# Nanobody substitutions against the NrdR ATP-cone domain

The target is the ATP-cone domain of the transcriptional repressor NrdR from Bifidobacterium animalis subsp. lactis.

Target sequence: LLVKKRSGNVEQFDRNKVIAGVRKACQGRPIHEDDLKRLGQQVEEDLRARGVAQVPSDEVGKAILRPLKDLDEVAYLRFASVYQNFEDLED

Starting nanobody, numbered sequentially along the chain: QVQLVESGGGVVQTGDSLMLSCTVSGHISSDYDAGWFRQTPRKQREFVAAIAWFLDFVIYGNSVKGRFTVSRDNAKNMVYLRMNSLKPEDTAVYFCAVLVNPFQPLRSPETYDYWGQGTQVTVSS

Every structure and binding outcome here comes from computation, not from experiment.

## Candidate 1

In the binder's CDR2, F57 packs against target S57, G61 and Y83, and I59 against target V82. What does F57->P/I59->F do?

Result: A predicted gain, and both substitutions carry forward. P57 rests on target Y83 and F86, F59 keeps the contact with target V82, and binder F103 leaves target G21. Proline may steady the loop, though its effect cannot be separated from that of F59.

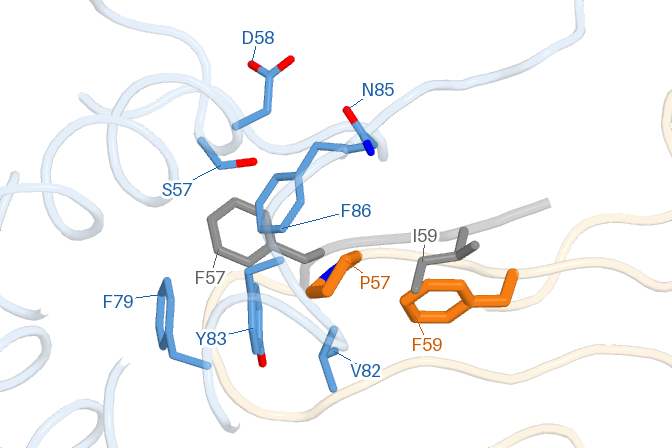
F57->P/I59->F near target S57, V82, Y83 and F86, with old side chains gray, new ones orange and target residues blue. In every panel, a dashed line is a polar contact in that particular model; the text goes by what most predictions agree on, which may be fewer bonds.

## Candidate 2

Binder F54 sits among target K17, V18, G21, I64, F79 and Y83, with a backbone hydrogen bond to the last. L55 touches target V60 and F86, and P57 target Y83 and F86. How does F54->W/L55->Q/P57->L fare?

Result: A large predicted loss, with no reliable placement on the target. Enlarging the ring, adding polarity and freeing the backbone may together spoil CDR2's fit.

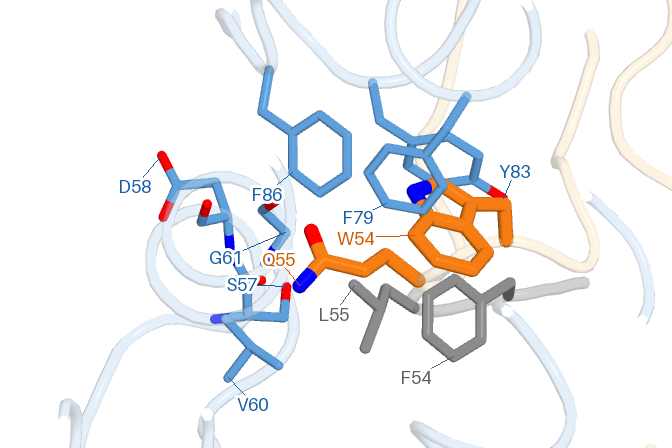
F54->W/L55->Q overlaid on the earlier pose, near target V60, F79, Y83 and F86.

## Candidate 3

In CDR3, P102 touches target K24, while F103 lies against target K24, A25, R78, F79 and Y83. What follows from P102->L/F103->L?

Result: The pair is expected to help and joins the best design so far. L102 reaches target Q27. L103 keeps the ring's contacts, adds target V82 and forms a backbone-to-backbone hydrogen bond with target K24. The smaller leucine plausibly lets the main chains approach while still covering the hydrophobic surface.

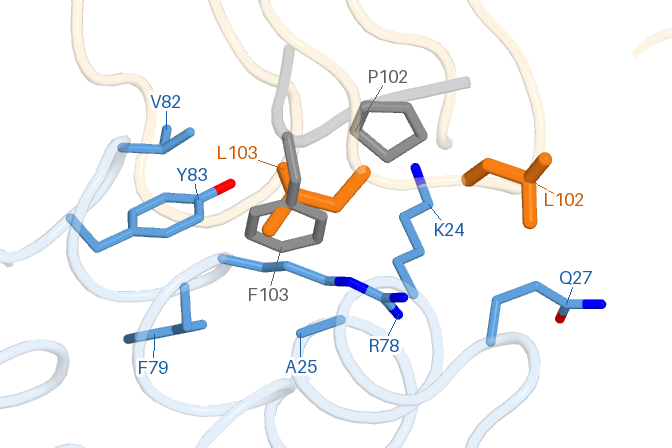
P102->L/F103->L with target K24, A25, Q27, F79 and V82.

## Candidate 4

W53 in CDR2 covers target K17 and A20. L103 bonds to target K24 and packs between its helix and the one carrying target F79. Does W53->S/L103->F help or hurt?

Result: It is expected to hurt. S53 makes no lasting contact, and binder positions 103 and 31 both lose their hydrogen bonds to target K24. Reduced packing and lost bonding probably both contribute.

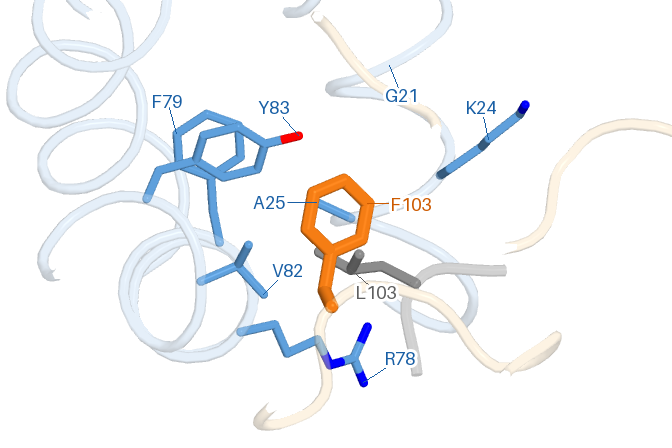
L103->F among target K24, A25, R78, F79 and Y83.

## Candidate 5

D31 in CDR1 makes a backbone hydrogen bond to target K24, and R107 in CDR3 grazes target L89 and E90. What is the effect of D31->W/R107->H?

Result: The predicted loss is large, and no dependable complex emerges. A bulky ring may suit the lysine's surroundings less well than an acid, but there are no modelled contacts to confirm this.

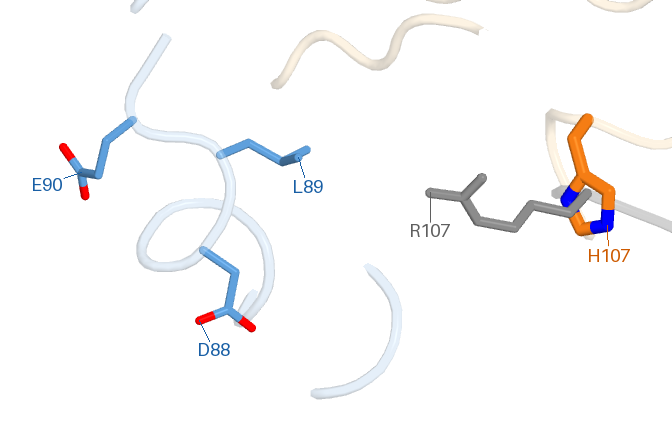
R107->H beside target D88, L89 and E90.

## Candidate 6

Binder P57 rests on target Y83 and F86, while N101 in CDR3 only brushes target K24. How does P57->A/N101->Y compare with the best design so far?

Result: It is expected to hurt badly, and the binder's position becomes uncertain. Alanine may loosen CDR2, or tyrosine may crowd the area around target K24.

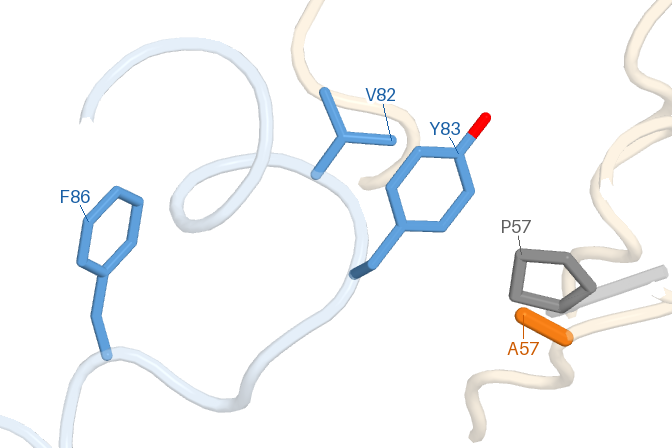
P57->A next to target V82, Y83 and F86.

## Candidate 7

Binder W53 lies over target K17 and A20, and L102 meets target Q27. What happens with W53->F/L102->P?

Result: A large predicted loss. F53 merely skims target Y83. P102 still touches target Q27, but its neighbor L103 loses both its packing and its hydrogen bond with target K24. Proline may restrict the CDR3 backbone just as the smaller ring gives up its hold on the helix.

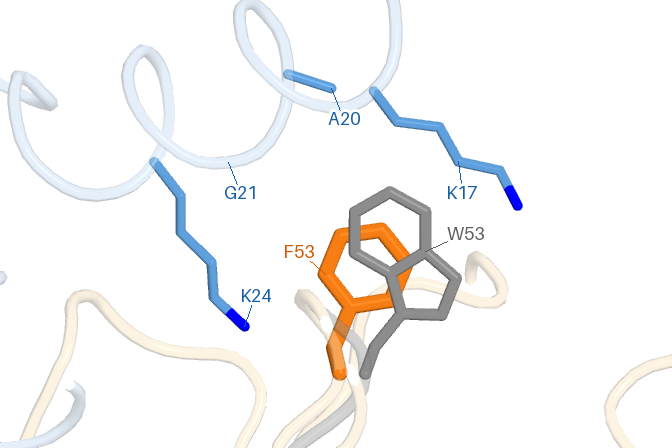
W53->F with target K17, A20, G21 and K24.

## Candidate 8

Y32 in CDR1 has only a glancing contact with target K24, to which L103 is hydrogen-bonded. What does Y32->W/L103->M bring?

Result: The pair brings a predicted loss. W32 finds no stable partner. M103 keeps most of leucine's packing but misses target V82 and the backbone bond, and binder D31 also loses its bond to target K24. Hydrophobicity alone seems insufficient at position 103.

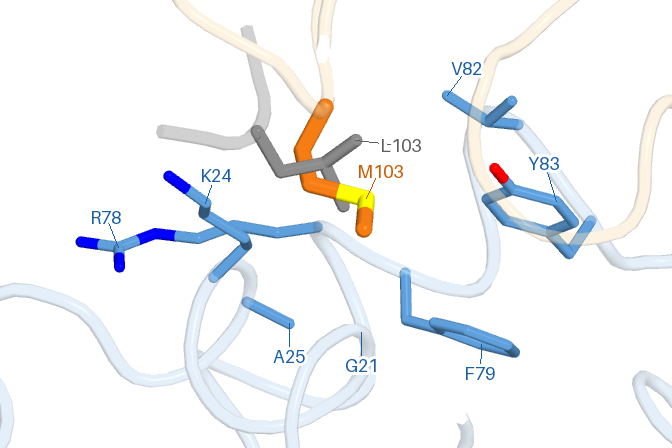
L103->M among target K24, A25, F79, V82 and Y83.

## Candidate 9

Binder Y32 brushes target K24, P57 leans on target Y83 and F86, and L103 fits between target A25, F79 and their neighbors. How does Y32->Q/P57->Y/L103->W turn out?

Result: These substitutions are expected to hurt greatly, leaving no trustworthy pose. Tryptophan may be too large for the leucine's site, although either accompanying change could also be responsible.

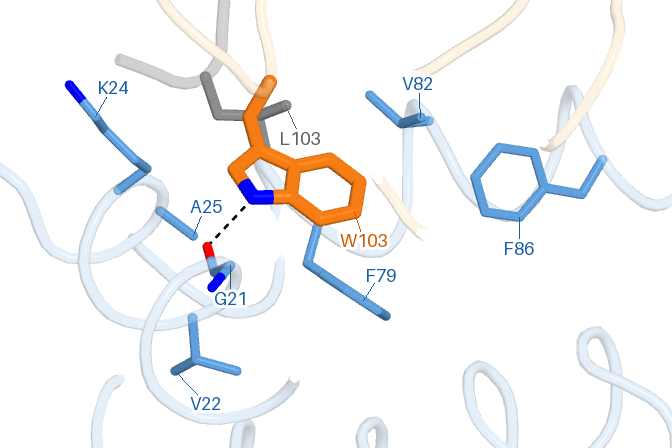
L103->W near target G21, K24, A25, F79 and V82.

## Candidate 10

D56 in CDR2 forms a salt bridge with target K5, and R107 lies at the fringe of target L89 and E90. What comes of D56->W/R107->H?

Result: A large loss is predicted, and the binder has no well-defined position. Tryptophan cannot pair with lysine's charge as aspartate does, so removing the salt bridge is a likely contributor.

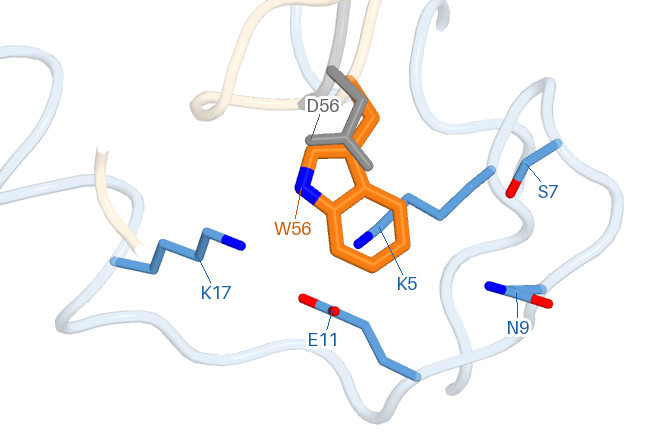
D56->W beside target K5, E11 and K17.

## Candidate 11

Binder D31 bonds to target K24, F54 fills the site around target V18, I64 and F79, and P57 touches target Y83 and F86. Is D31->T/F54->V/P57->M a gain or a loss?

Result: A large predicted loss, without a credible bound arrangement. Valine is probably too short to replace the ring, and losing the proline and the acid may add to the cost.

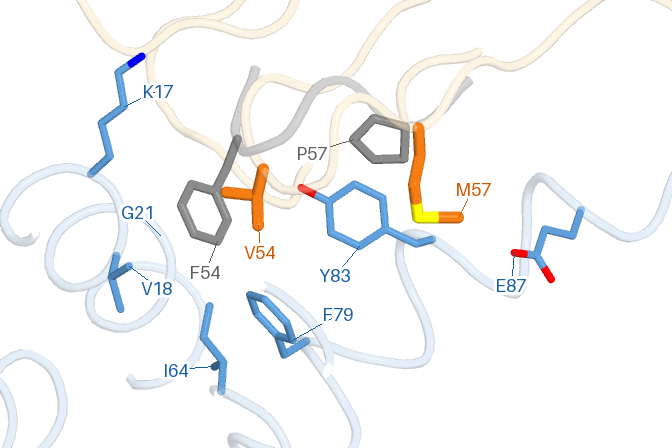
F54->V/P57->M with target V18, G21, I64, F79 and Y83.

## Candidate 12

Binder L55 packs against target S57, V60, Y83 and F86. D31 bonds to target K24, and R107 grazes target L89 and E90. What does D31->Y/L55->Y/R107->Y do?

Result: The tyrosines are expected to hurt, and the pose shifts. Y31 meets target K17 and A20, while Y107 holds no contact. Y55 reaches target V3, K5, E11 and K17 and hydrogen-bonds to the backbone of target D14. Binder F54, however, loses target G21 and its bond to target Y83. The new contacts apparently fail to repay the disturbance of the central ones.

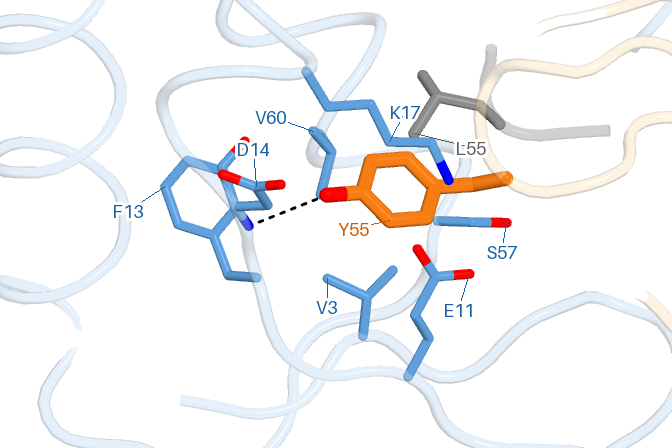
L55->Y near target V3, E11, D14, K17 and V60.

## Candidate 13

Binder L55 covers the patch around target V60, and L103 spans target K24, A25, R78, F79, V82 and Y83. How does L55->S/L103->I fare?

Result: A predicted loss. S55 makes a backbone hydrogen bond to target S57 but sheds leucine's other contacts. I103 loses target R78, Y83 and the bond to target K24. Serine likely offers too little nonpolar surface, and isoleucine's branch near the backbone may fit poorly.

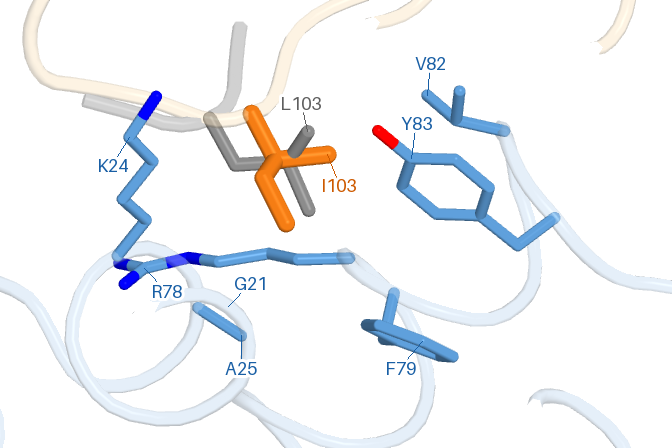
L103->I among target K24, A25, R78, F79 and V82.

## Candidate 14

Binder D56 pairs with target K5, L102 touches target Q27, and L103 sits against target A25, F79 and V82, among others. What follows from D56->G/L102->N/L103->D?

Result: The set is expected to hurt severely, and no convincing complex forms in the model. It removes a salt bridge and puts a charge where leucine met nonpolar residues, either of which could be costly.

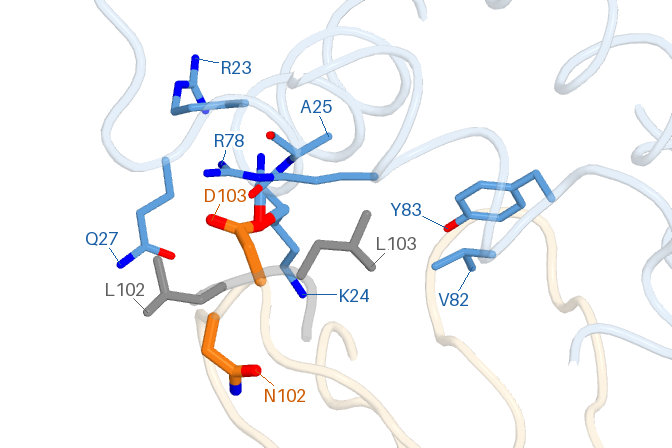
L102->N/L103->D beside target K24, A25, Q27 and R78.

## Candidate 15

Binder F59 packs against target V82 and L89. In CDR3, R107 skims target L89 and E90, and D113 has no regular target contact. What is the effect of F59->R/R107->H/D113->N?

Result: A predicted gain, and all three substitutions carry forward. R59 lightly touches target S81, V82, Q84, N85 and E87, while H107 and N113 make no persistent contact. Elsewhere, binder D33 gains a salt bridge with target K24, L102 adds target R78, and L106 meets target V82. Arginine may suit the target's acidic tail, but the direct contacts do not explain the gain. H107's presence here suggests that the tryptophans drove the losses in candidates 5 and 10.

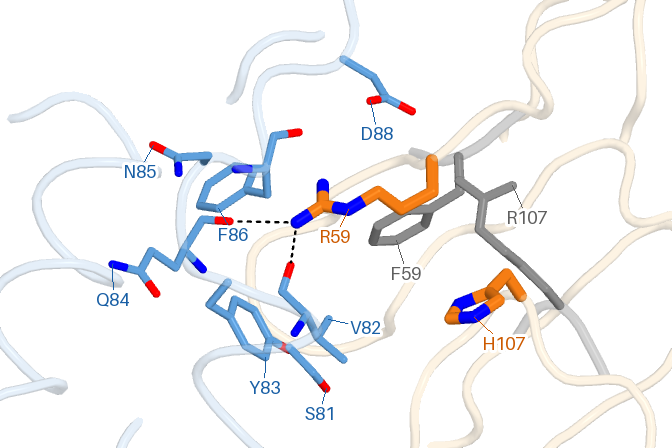
F59->R/R107->H with target S81, V82, Q84, N85 and D88.

## Candidate 16

Binder F54 still occupies the site lined by target V18, I64, F79 and Y83, and D56 pairs with target K5. How does F54->W/D56->F compare with the best design so far?

Result: The predicted loss is large, with the binder's placement unresolved. Added bulk and the missing charge pair are both plausible causes.

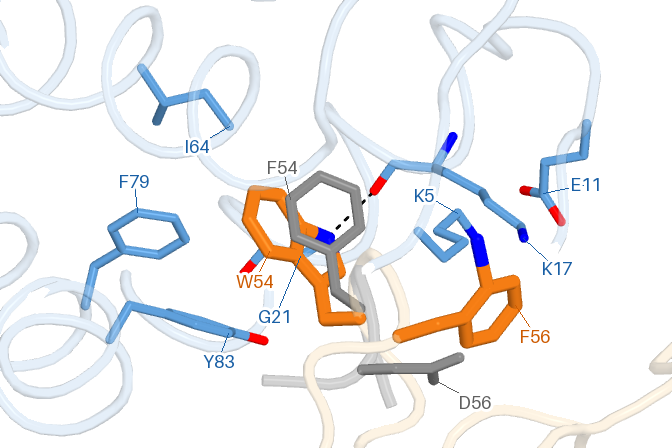
F54->W/D56->F near target K5, K17, I64, F79 and Y83.

## Candidate 17

Binder Y32 makes marginal contact with target K24, as A52 in CDR2 does with target V82 and Y83. What happens with Y32->D/A52->G?

Result: The pair is expected to hurt considerably, and no reliable pose remains. Such faint contacts do not explain this. The original residues may instead support the shape of the binder's own loops.

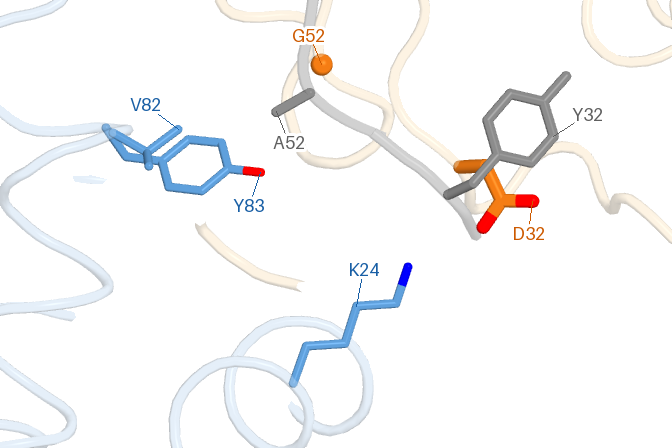
Y32->D/A52->G beside target K24, V82 and Y83.

## Candidate 18

Binder F54 packs around target I64 and F79 and bonds to target Y83, while L55 touches target S57, V60 and Y83. Does F54->W/L55->F help or hurt?

Result: A large predicted loss. W54 keeps the old packing and adds target V60 and G61, but hydrogen-bonds to the backbone of target K17 in place of Y83. F55 turns toward target V3, K5 and E11. At target K24, binder D31 gains a salt bridge, but D33 loses its own and L103 loses its backbone bond. The larger rings seem to unsettle the other loops.

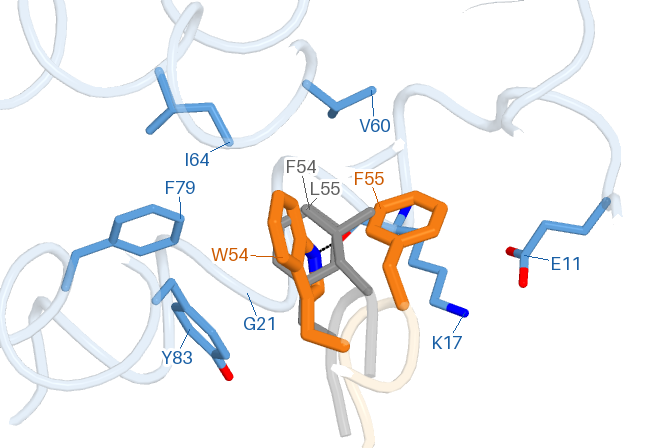
F54->W/L55->F among target E11, K17, V60, I64 and Y83.

## Candidate 19

Binder F54 contacts nonpolar target V18, I64 and F79, and D56 offsets the charge of target K5. What does F54->Y/D56->L bring?

Result: It is expected to hurt greatly, leaving the bound geometry uncertain. Tyrosine may bury a hydroxyl without a partner, and leucine cannot keep the salt bridge.

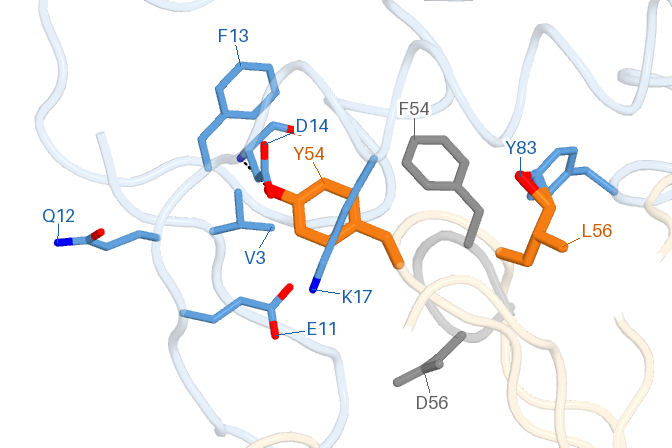
F54->Y/D56->L with target V3, E11, K17 and Y83.

## The best design and what the target favors

Candidate 15 is the best overall, a large predicted gain over the start. It carries F57->P/I59->R/P102->L/F103->L/R107->H/D113->N.

Final sequence: QVQLVESGGGVVQTGDSLMLSCTVSGHISSDYDAGWFRQTPRKQREFVAAIAWFLDPVRYGNSVKGRFTVSRDNAKNMVYLRMNSLKPEDTAVYFCAVLVNLLQPLHSPETYNYWGQGTQVTVSS

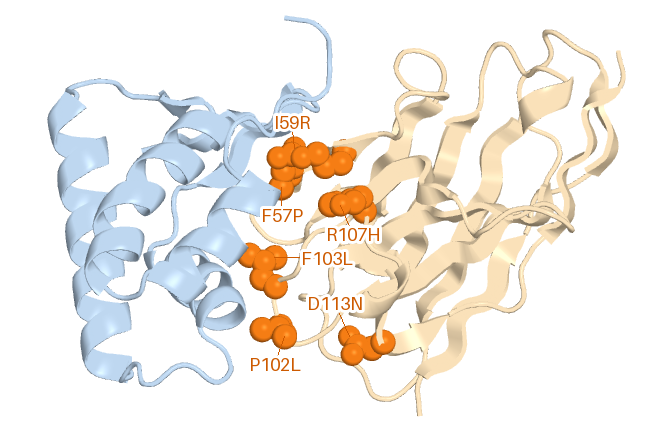
The final complex, with the target pale blue, the binder pale orange and side chains that differ from the start as orange spheres.

Every candidate combines substitutions, so preferences at single positions are inferences. The predictions favor a hydrophobic center of closely matched size: binder F54 against target V18, I64, F79 and Y83, and binder L103 against target A25, F79 and V82. Of the residues tried at 103, only leucine shows the backbone bond to target K24.

Around that center, they favor the broad ring of W53 over target K17 and A20, L55 on target V60, a rigid P57 beside target Y83 and F86, and L102 and L106 for further CDR3 packing. Binder acids D56 and D33 pair with target K5 and K24 respectively, and D31 adds a backbone bond to the latter.

The predictions disfavor designs that resize binder positions 54, 55 or 103, make them polar, remove the acid at 56 or replace the proline at 57. Extra contacts from larger rings are not expected to help when they disturb the central packing and backbone hydrogen bonds.